# Designing a helical minibinder against Bgt-50835

The site on Bgt-50835, a protein from the powdery mildew fungus Blumeria graminis, mixes greasy side chains with acidic ones across strands and loops. A binder has to cover the nonpolar surface while finding partners for any polar groups that it cuts off from water.

Target sequence: MKLFSISGATTLFYILAPVTAMSDVKYPGLLRVPNPNSYFEFLCPSFITYNKPTLMDKIQMIRRVAGNPQMRDYHPKAFDFHQFNIPGEQLYYPLSAAGAMQDYLVFNTDYVIAGVVTRSILANSEEDYAPCDIIV

Starting binder, a 93-residue miniprotein: PTVPEVLEQWAEIRRDEYNALKALIRKVQAAGVPASKWRPLFHEFADLMNEANADVLSAAARGATPEEIQERIRRYVPRLNRILERMEALLYQ

In silico complex, binder last:
């Protein structure tokens, strides 16, 4: 039997759980983050993949941007959409896009990678940020 | 069908394929299949889906008919499914 079906329907949203609609409420569970000392890779709903070496290169570029006062408009911004299990303030920075989906790297102020998320626009015109899956 | 309806059908297919890929990766990992065997197939699938999506969206943007867009999708889906079949076959070696 095939493991896939053309006729099945599942939302592309990771799972837009009703709990995530309360943006001001602390979530009971924190999103899992990859082990920084091990290999990891992300698969996003955009079908773009991001491996650890690629993301570490991005982190180095972000550090240079954040350390340059002349580039303040391009500095990483606070990430307020999900709580990853990582200490400190969470920031995000653009990665690649695929159609209407935009991926973002999420990391803390020590530049430790928390995860990748995919922004999409829902039918009601609201933005949704879905965490990408960790593939080890 | 209209172009928006065809693109909605495409989005549904992409969601189903995404969930199928995730489930299959979990299965091959749980079965102890080495990453050297399944990871290239995972990347092959993701790359083909990215190619397919870019092609379908570009065709729609150029004003292709719903029938032309559907035909492009029909050509990609078996190729995507064959990659999943190759990954599934790793469970039976």
């Amino acid at each position: 039997m095939k493991l896939f079906s053309i006729s099945g329907a599942t939302t592309l949203f990771y799972i837009l759980a009703p709990v995530t609609a309360m943006s001001d409420v602390k979530y009971p569970g924190l999103l899992r983050v990859p082990n920084p000392n091990s290999y990891f890779e992300f698969l996003c709903p955009s079908f773009i993949t991001y491996n650890k070496p690629t993301l570490m290169d991005k982190i180095q570029m972000i550090r240079r941007v954040a350390g340059n006062p002349q580039m303040r408009d391009y500095h990483p911004k606070a990430f307020d959409f999900h709580q990853f299990n990582i200490p400190g303030e969470q920031l995000y920075y653009p990665l690649s896009a695929a159609g209407a989906m935009q991926d973002y790297l999420v990391f803390n102020t020590d530049y430790v990678i928390a995860g990748v998320v995919t922004r999409s626009i829902l039918a009601n015109s609201e933005e949704d940020y879905a965490p990408c899956d960790i593939i080890v | 069908p209209t172009v928006p309806e065809v693109l909605e059908q495409w989005a549904e297919i992409r969601r189903d394929e995404y969930n199928a890929l995730k489930a299959l990766i979990r299965k091959v990992q749980a079965a102890g299949v080495p990453a050297s065997k399944w990871r290239p197939l995972f990347h092959e699938f993701a790359d083909l889906m990215n190619e397919a999506n870019a092609d379908v969206l570009s065709a729609a943007a150029r004003g292709a008919t719903p029938e032309e867009i559907q035909e492009r999708i029909r050509r990609y889906v078996p190729r995507l499914n064959r990659i999943l079949e190759r990954m599934e076959a790793l469970l039976y070696q």

All structures and binding outcomes here come from computer prediction, not from measurement. Each variant is built on the best design so far and compared with it.

## 1. What do F42M and H43Y, neighbors in helix 2, do to binding?

Predicted binding is stronger, and both swaps are carried forward. Binder Phe42 packs against target Glu41, Leu43, Thr49 and Ile135, whereas methionine only grazes them. Tyr43 preserves the histidine's hydrogen bond and packing with target Glu41 and also reaches Thr49, so its longer ring may help, though neither swap is tested alone.

The binder also shifts. Its Tyr18 now hydrogen-bonds to the backbone of target Asp133 instead of the side chain, and its Ala46 meets target Phe47. Binder Lys22 loses a salt bridge to target Asp133, and binder Arg39 a hydrogen bond to target Val136.

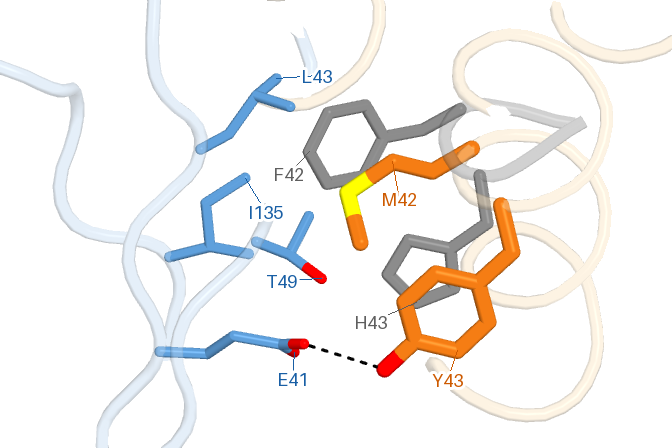
F42M and H43Y, with old side chains in gray, new ones in orange and target Glu41, Leu43, Thr49 and Ile135 in blue. In every panel, a dashed line is a polar contact in that particular model; a bond that most other predictions lack is treated as absent in the text.

## 2. How does the binder fare with E12R in helix 1 and N53D in helix 2?

Predicted affinity is about the same, so neither swap is kept. Binder Glu12 has no steady partner, and arginine only brushes target Leu16. Asp53 grazes target Ala98, as the asparagine does, along with Gly99. Both positions seem too peripheral for these charge changes to matter.

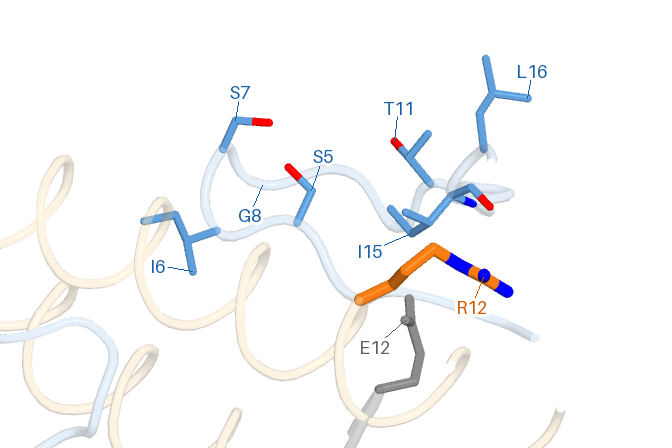
E12R near target Ser5, Thr11, Ile15 and Leu16.

## 3. What follows from R15M and Y18H in helix 1?

The variant is a far poorer predicted binder. Position 15 makes no lasting contact either way. Binder Tyr18 packs against target Leu43, Cys44, Pro45 and Phe47 and hydrogen-bonds to the backbones of Leu43 and Asp133. Histidine retains the packing but loses the bonds, probably because it is too short. Binder Lys22 and Arg39 regain their earlier links to target Asp133 and Val136, without making up the loss.

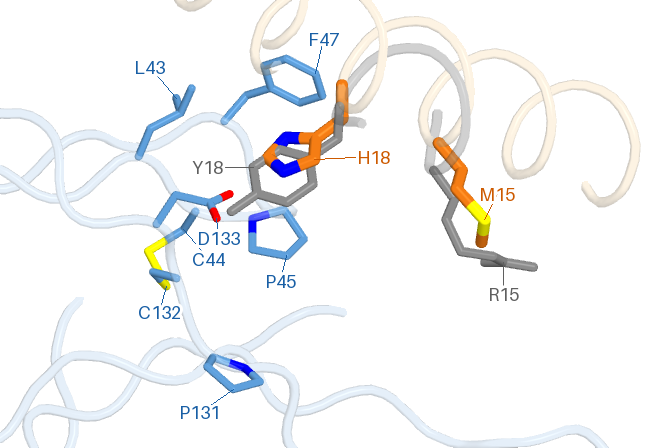
Y18H and R15M, with target Leu43, Cys44, Pro45, Phe47 and Asp133.

## 4. What is the effect of Q9V with E12R, early in helix 1?

The pair is predicted to be tolerated, but brings no gain and is dropped. Neither binder position touches the target steadily before or after, so the added greasy surface and positive charge appear to have nothing to act on.

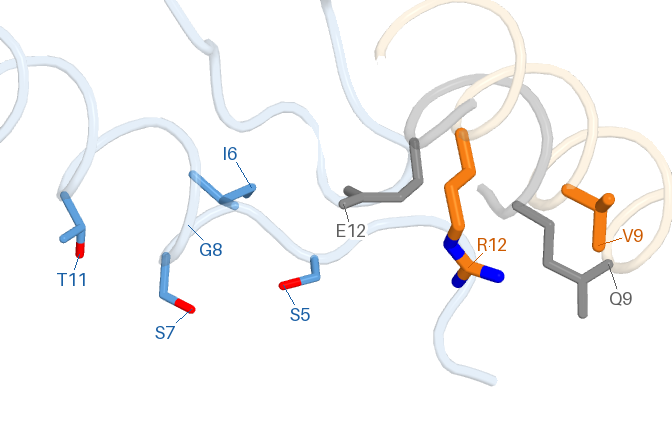
Q9V and E12R near target Ser5, Ile6 and Thr11.

## 5. How do R39Y and M49V in helix 2 affect the complex?

Predicted affinity decreases sharply, and the variant has no reliable docked position. In the best design so far, binder Arg39 forms a salt bridge with target Glu41, and binder Met49 lies against target Phe47. Tyrosine lacks the positive charge, while valine is shorter and less suited to a helix. Either swap could be responsible.

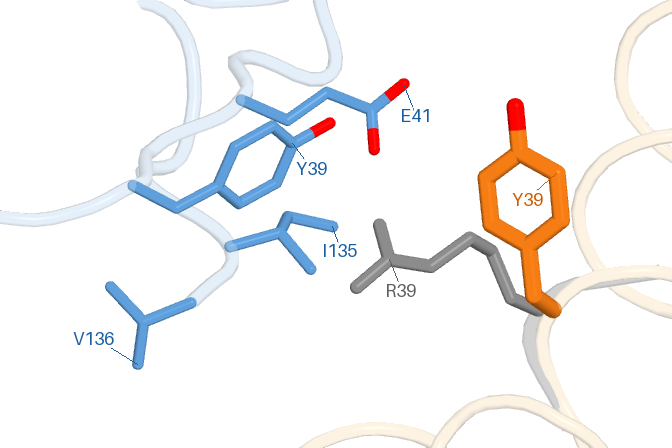
R39Y laid onto the earlier design's pose, with target Tyr39, Glu41, Ile135 and Val136.

## 6. What happens with K22E in helix 1 and N81Q in helix 3?

Predicted binding is much weaker, with no dependable placement on the target. Binder Lys22 rests against target Asp133, so glutamate would put two negative charges together. That repulsion is the likelier cause, since binder Asn81 has no steady target contact, but the swaps are not separated.

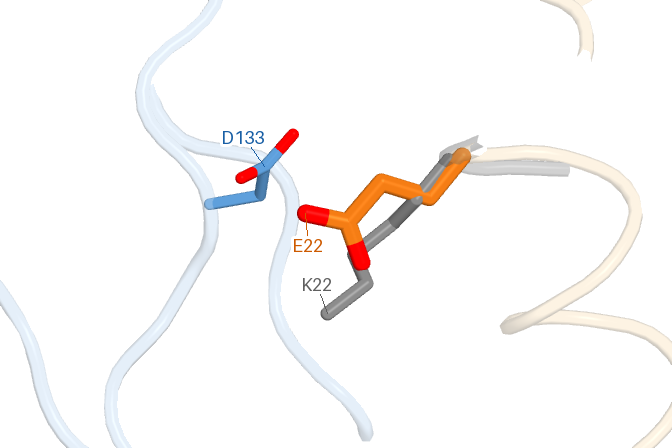
K22E laid onto the earlier design's pose, beside target Asp133.

## 7. Where does pairing E12R with D16E in helix 1 lead?

Predicted binding is essentially unchanged, and the swaps are left behind. Binder Arg12 finds no partner. Binder Asp16 barely reaches target Ser5, while the longer glutamate packs against Thr11. This added contact near the target's N-terminus seems to be worth little.

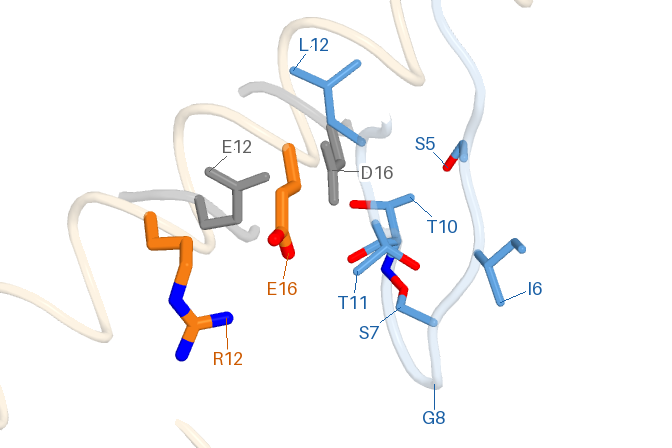
D16E and E12R near target Ser5, Thr10 and Thr11.

## 8. How does the design respond to E17M in helix 1 and A46M in helix 2?

It is predicted to bind more weakly. Binder Glu17 skims target Phe47, whereas methionine packs on Phe13. Binder Ala46 sits against target Phe47, and Met46 extends to Leu43, Ile48 and Thr49 too. The binder shifts, bringing its Ile13, Asp16 and Met42 against target Ile6, Phe4 and Thr49, respectively. These added contacts do not explain the decline, though bulk at position 46 may disturb a close fit.

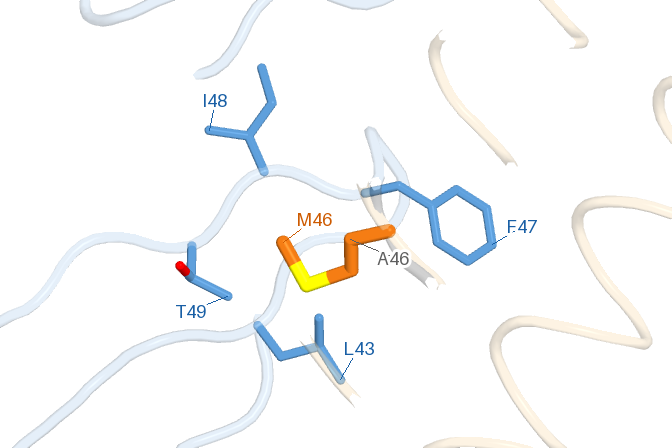
A46M, with the old binder laid onto the new pose, among target Leu43, Phe47, Ile48 and Thr49.

## 9. What comes of R14L and I25S in helix 1?

Together they are predicted to be severely damaging, and no convincing complex emerges. Binder Arg14 lightly touches target Pro45, Ser46, Phe47 and Met101, while binder Ile25 packs against target Ile135. Small, polar serine would give up that hydrophobic pairing, a plausible cause, although losing the arginine may also matter.

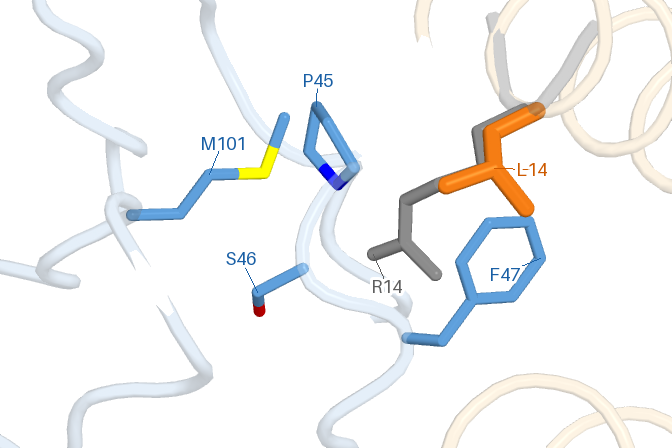
R14L laid onto the earlier design's pose, with target Pro45, Ser46, Phe47 and Met101.

## 10. What do Y18F in helix 1 and L57V in helix 2 change?

Predicted affinity decreases. Binder Phe18 packs on the same target residues as tyrosine but has no hydroxyl to bond with the backbones of Leu43 and Asp133. Val57 loses the leucine's faint touch on target Gly99, and target Ile135 trades binder Ile25 for Met42. Alongside the histidine variant, this suggests that ring packing alone is not enough at position 18, though both variants carry a second swap.

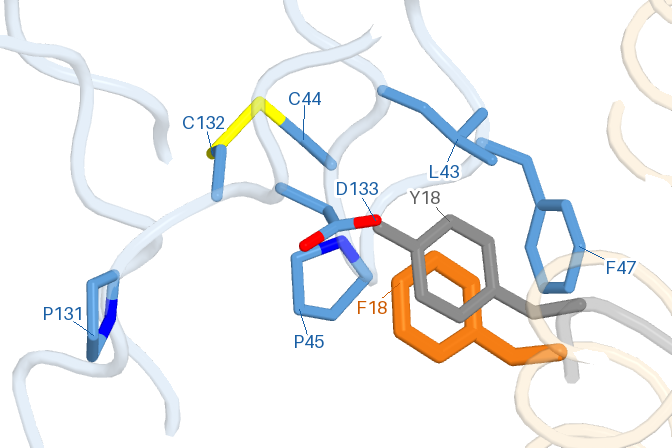
Y18F with target Leu43, Cys44, Pro45, Phe47 and Asp133.

## 11. What results from E17L in helix 1 and Y43K in helix 2?

The binder is predicted to bind far more weakly. Its Tyr43 hydrogen-bonds to target Glu41 and packs on Glu41 and Thr49. Lysine might seem a natural partner for that glutamate, yet it makes no steady contact, suggesting that charge cannot replace a well-placed ring.

Binder Leu17 meets target Phe4 instead of brushing Phe47. As the binder shifts, its Leu21 and Met42 pack on target Phe47 and Ile135, and its Gln29 moves a backbone hydrogen bond from target Val136 to Ile135.

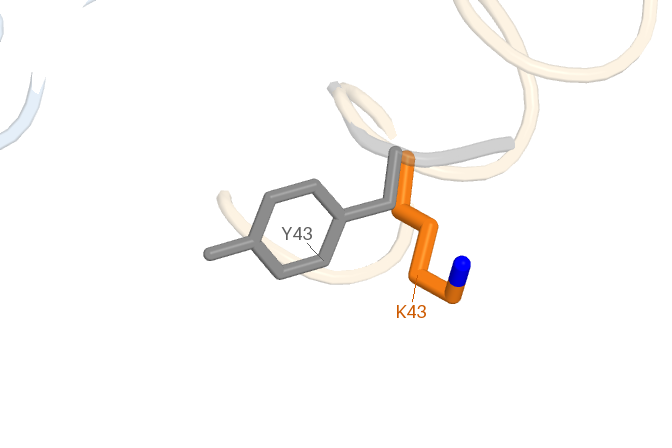
Y43K, with the old binder laid onto the new pose and no target residue near enough to draw.

## 12. How do E12Y and I13D in helix 1 play out?

Predicted affinity holds roughly level, so the best design so far stands. Binder Tyr12 is as unengaged as the glutamate, and Asp13 gives up only the isoleucine's slight contact with target Leu3. Even large chemical changes seem to matter little here.

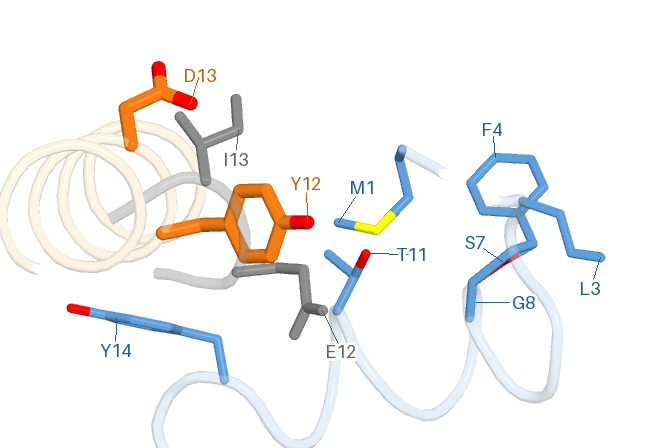
E12Y and I13D near target Leu3, Phe4 and Thr11.

## 13. What about R15L and D16N in helix 1?

These swaps are predicted to be tolerated, without benefit, and are not retained. Binder Leu15 just reaches target Met22, where arginine has no partner, and Asn16 loses the aspartate's light touch on target Ser5. Binder Met42 settles against target Ile135. Neither of the removed charges appears important.

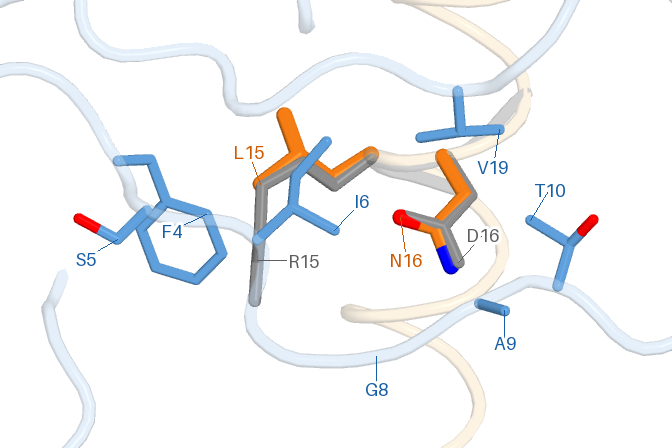
D16N and R15L, with the old binder laid onto the new pose, near target Phe4, Ser5 and Val19.

## 14. What is the outcome of A23R in helix 1 with N50R in helix 2?

The variant is a better predicted binder, and both swaps are carried forward. Binder position 23 has no steady target contact either way. Arg50, like the asparagine, packs on target Phe47 and hydrogen-bonds to its backbone. The contacts therefore leave the gain unexplained. Arginine's longer chain may suit the aromatic ring, or positive charge the acidic site, but neither swap can take sole credit.

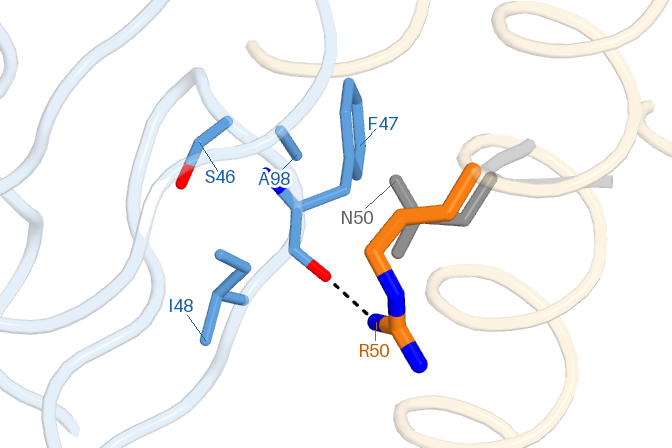
N50R with target Ser46, Phe47, Ile48 and Ala98.

## 15. How does the design fare with Y18S and Q29V in helix 1?

Predicted binding is far weaker. Binder Ser18 has a hydroxyl but apparently lacks the reach to use it: the tyrosine's backbone bonds vanish, and only packing on target Phe47 remains. Val29 cannot make the glutamine's hydrogen bond to the backbone of target Val136. Binder Leu21 also leaves target Leu43, and binder Lys22 replaces Arg26 in the salt bridge to target Asp133.

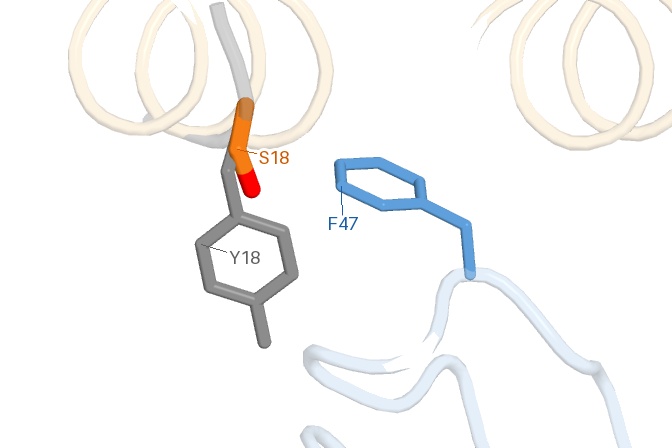
Y18S, with the old binder laid onto the new pose, beside target Phe47.

## 16. What do Y18E in helix 1 and Y43N in helix 2 do?

The combination is predicted to be highly damaging. Binder Glu18 touches only target Pro45 and Phe47 and loses the backbone bonds, while the short Asn43 no longer holds Glu41 or Thr49. Binder Leu21 and Ile25 lose their packing as well. Lys22 again takes over from Arg26 at target Asp133, and binder Gln29 bonds to target Ile135. Removing both tyrosines probably loosens both helices' hold.

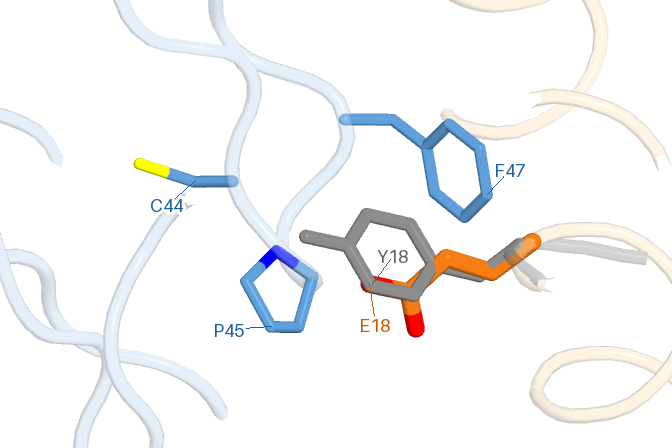
Y18E, with the old binder laid onto the new pose, beside target Cys44, Pro45 and Phe47.

## The best design and what the target favors

The best design overall is variant 14, carrying A23R, F42M, H43Y and N50R. Its predicted binding is far stronger than the starting binder's, and its interface is modelled with confidence.

Final sequence: PTVPEVLEQWAEIRRDEYNALKRLIRKVQAAGVPASKWRPLMYEFADLMREANADVLSAAARGATPEEIQERIRRYVPRLNRILERMEALLYQ

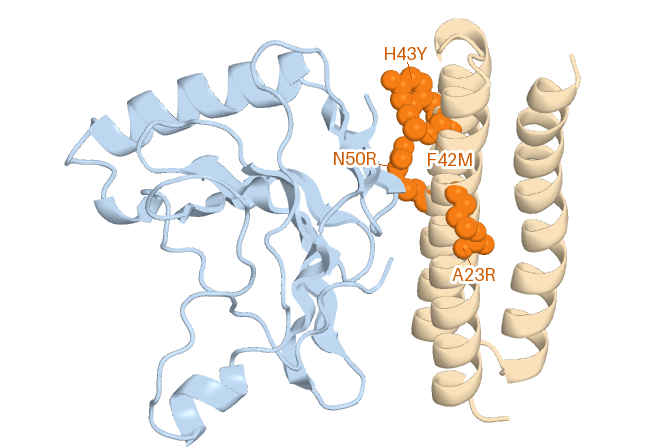
The final complex, with the target in pale blue, the binder in pale orange and side chains that differ from the start as orange spheres.

Because the swaps come in pairs, the needs of single positions are inferences. The predictions favor tyrosine at binder position 18, combining ring packing with hydrogen bonds to the target backbone, and at 43, facing target Glu41 and Thr49.

They also favor a nonpolar covering for the target's greasy residues. Binder Phe45, Ala46 and Met49 surround target Phe47, joined by Arg50, which also bonds to its backbone. Binder Leu21 covers target Leu43, and binder Ile25 and Trp38 cover target Ile135. Positive side chains suit the acidic residues, with binder Arg39 at target Glu41 and binder Lys22 and Arg26 at target Asp133. Binder Gln29 supplies a hydrogen bond to target Val136.

The predictions argue against replacing either tyrosine, placing an acid at 22, removing the charge at 39, shrinking 25 or 49, or enlarging 46. The swaps tried at binder positions 9, 12, 13, 15, 16 and 53 offer no predicted gain, and extra contacts with the target's N-terminal stretch go unrewarded.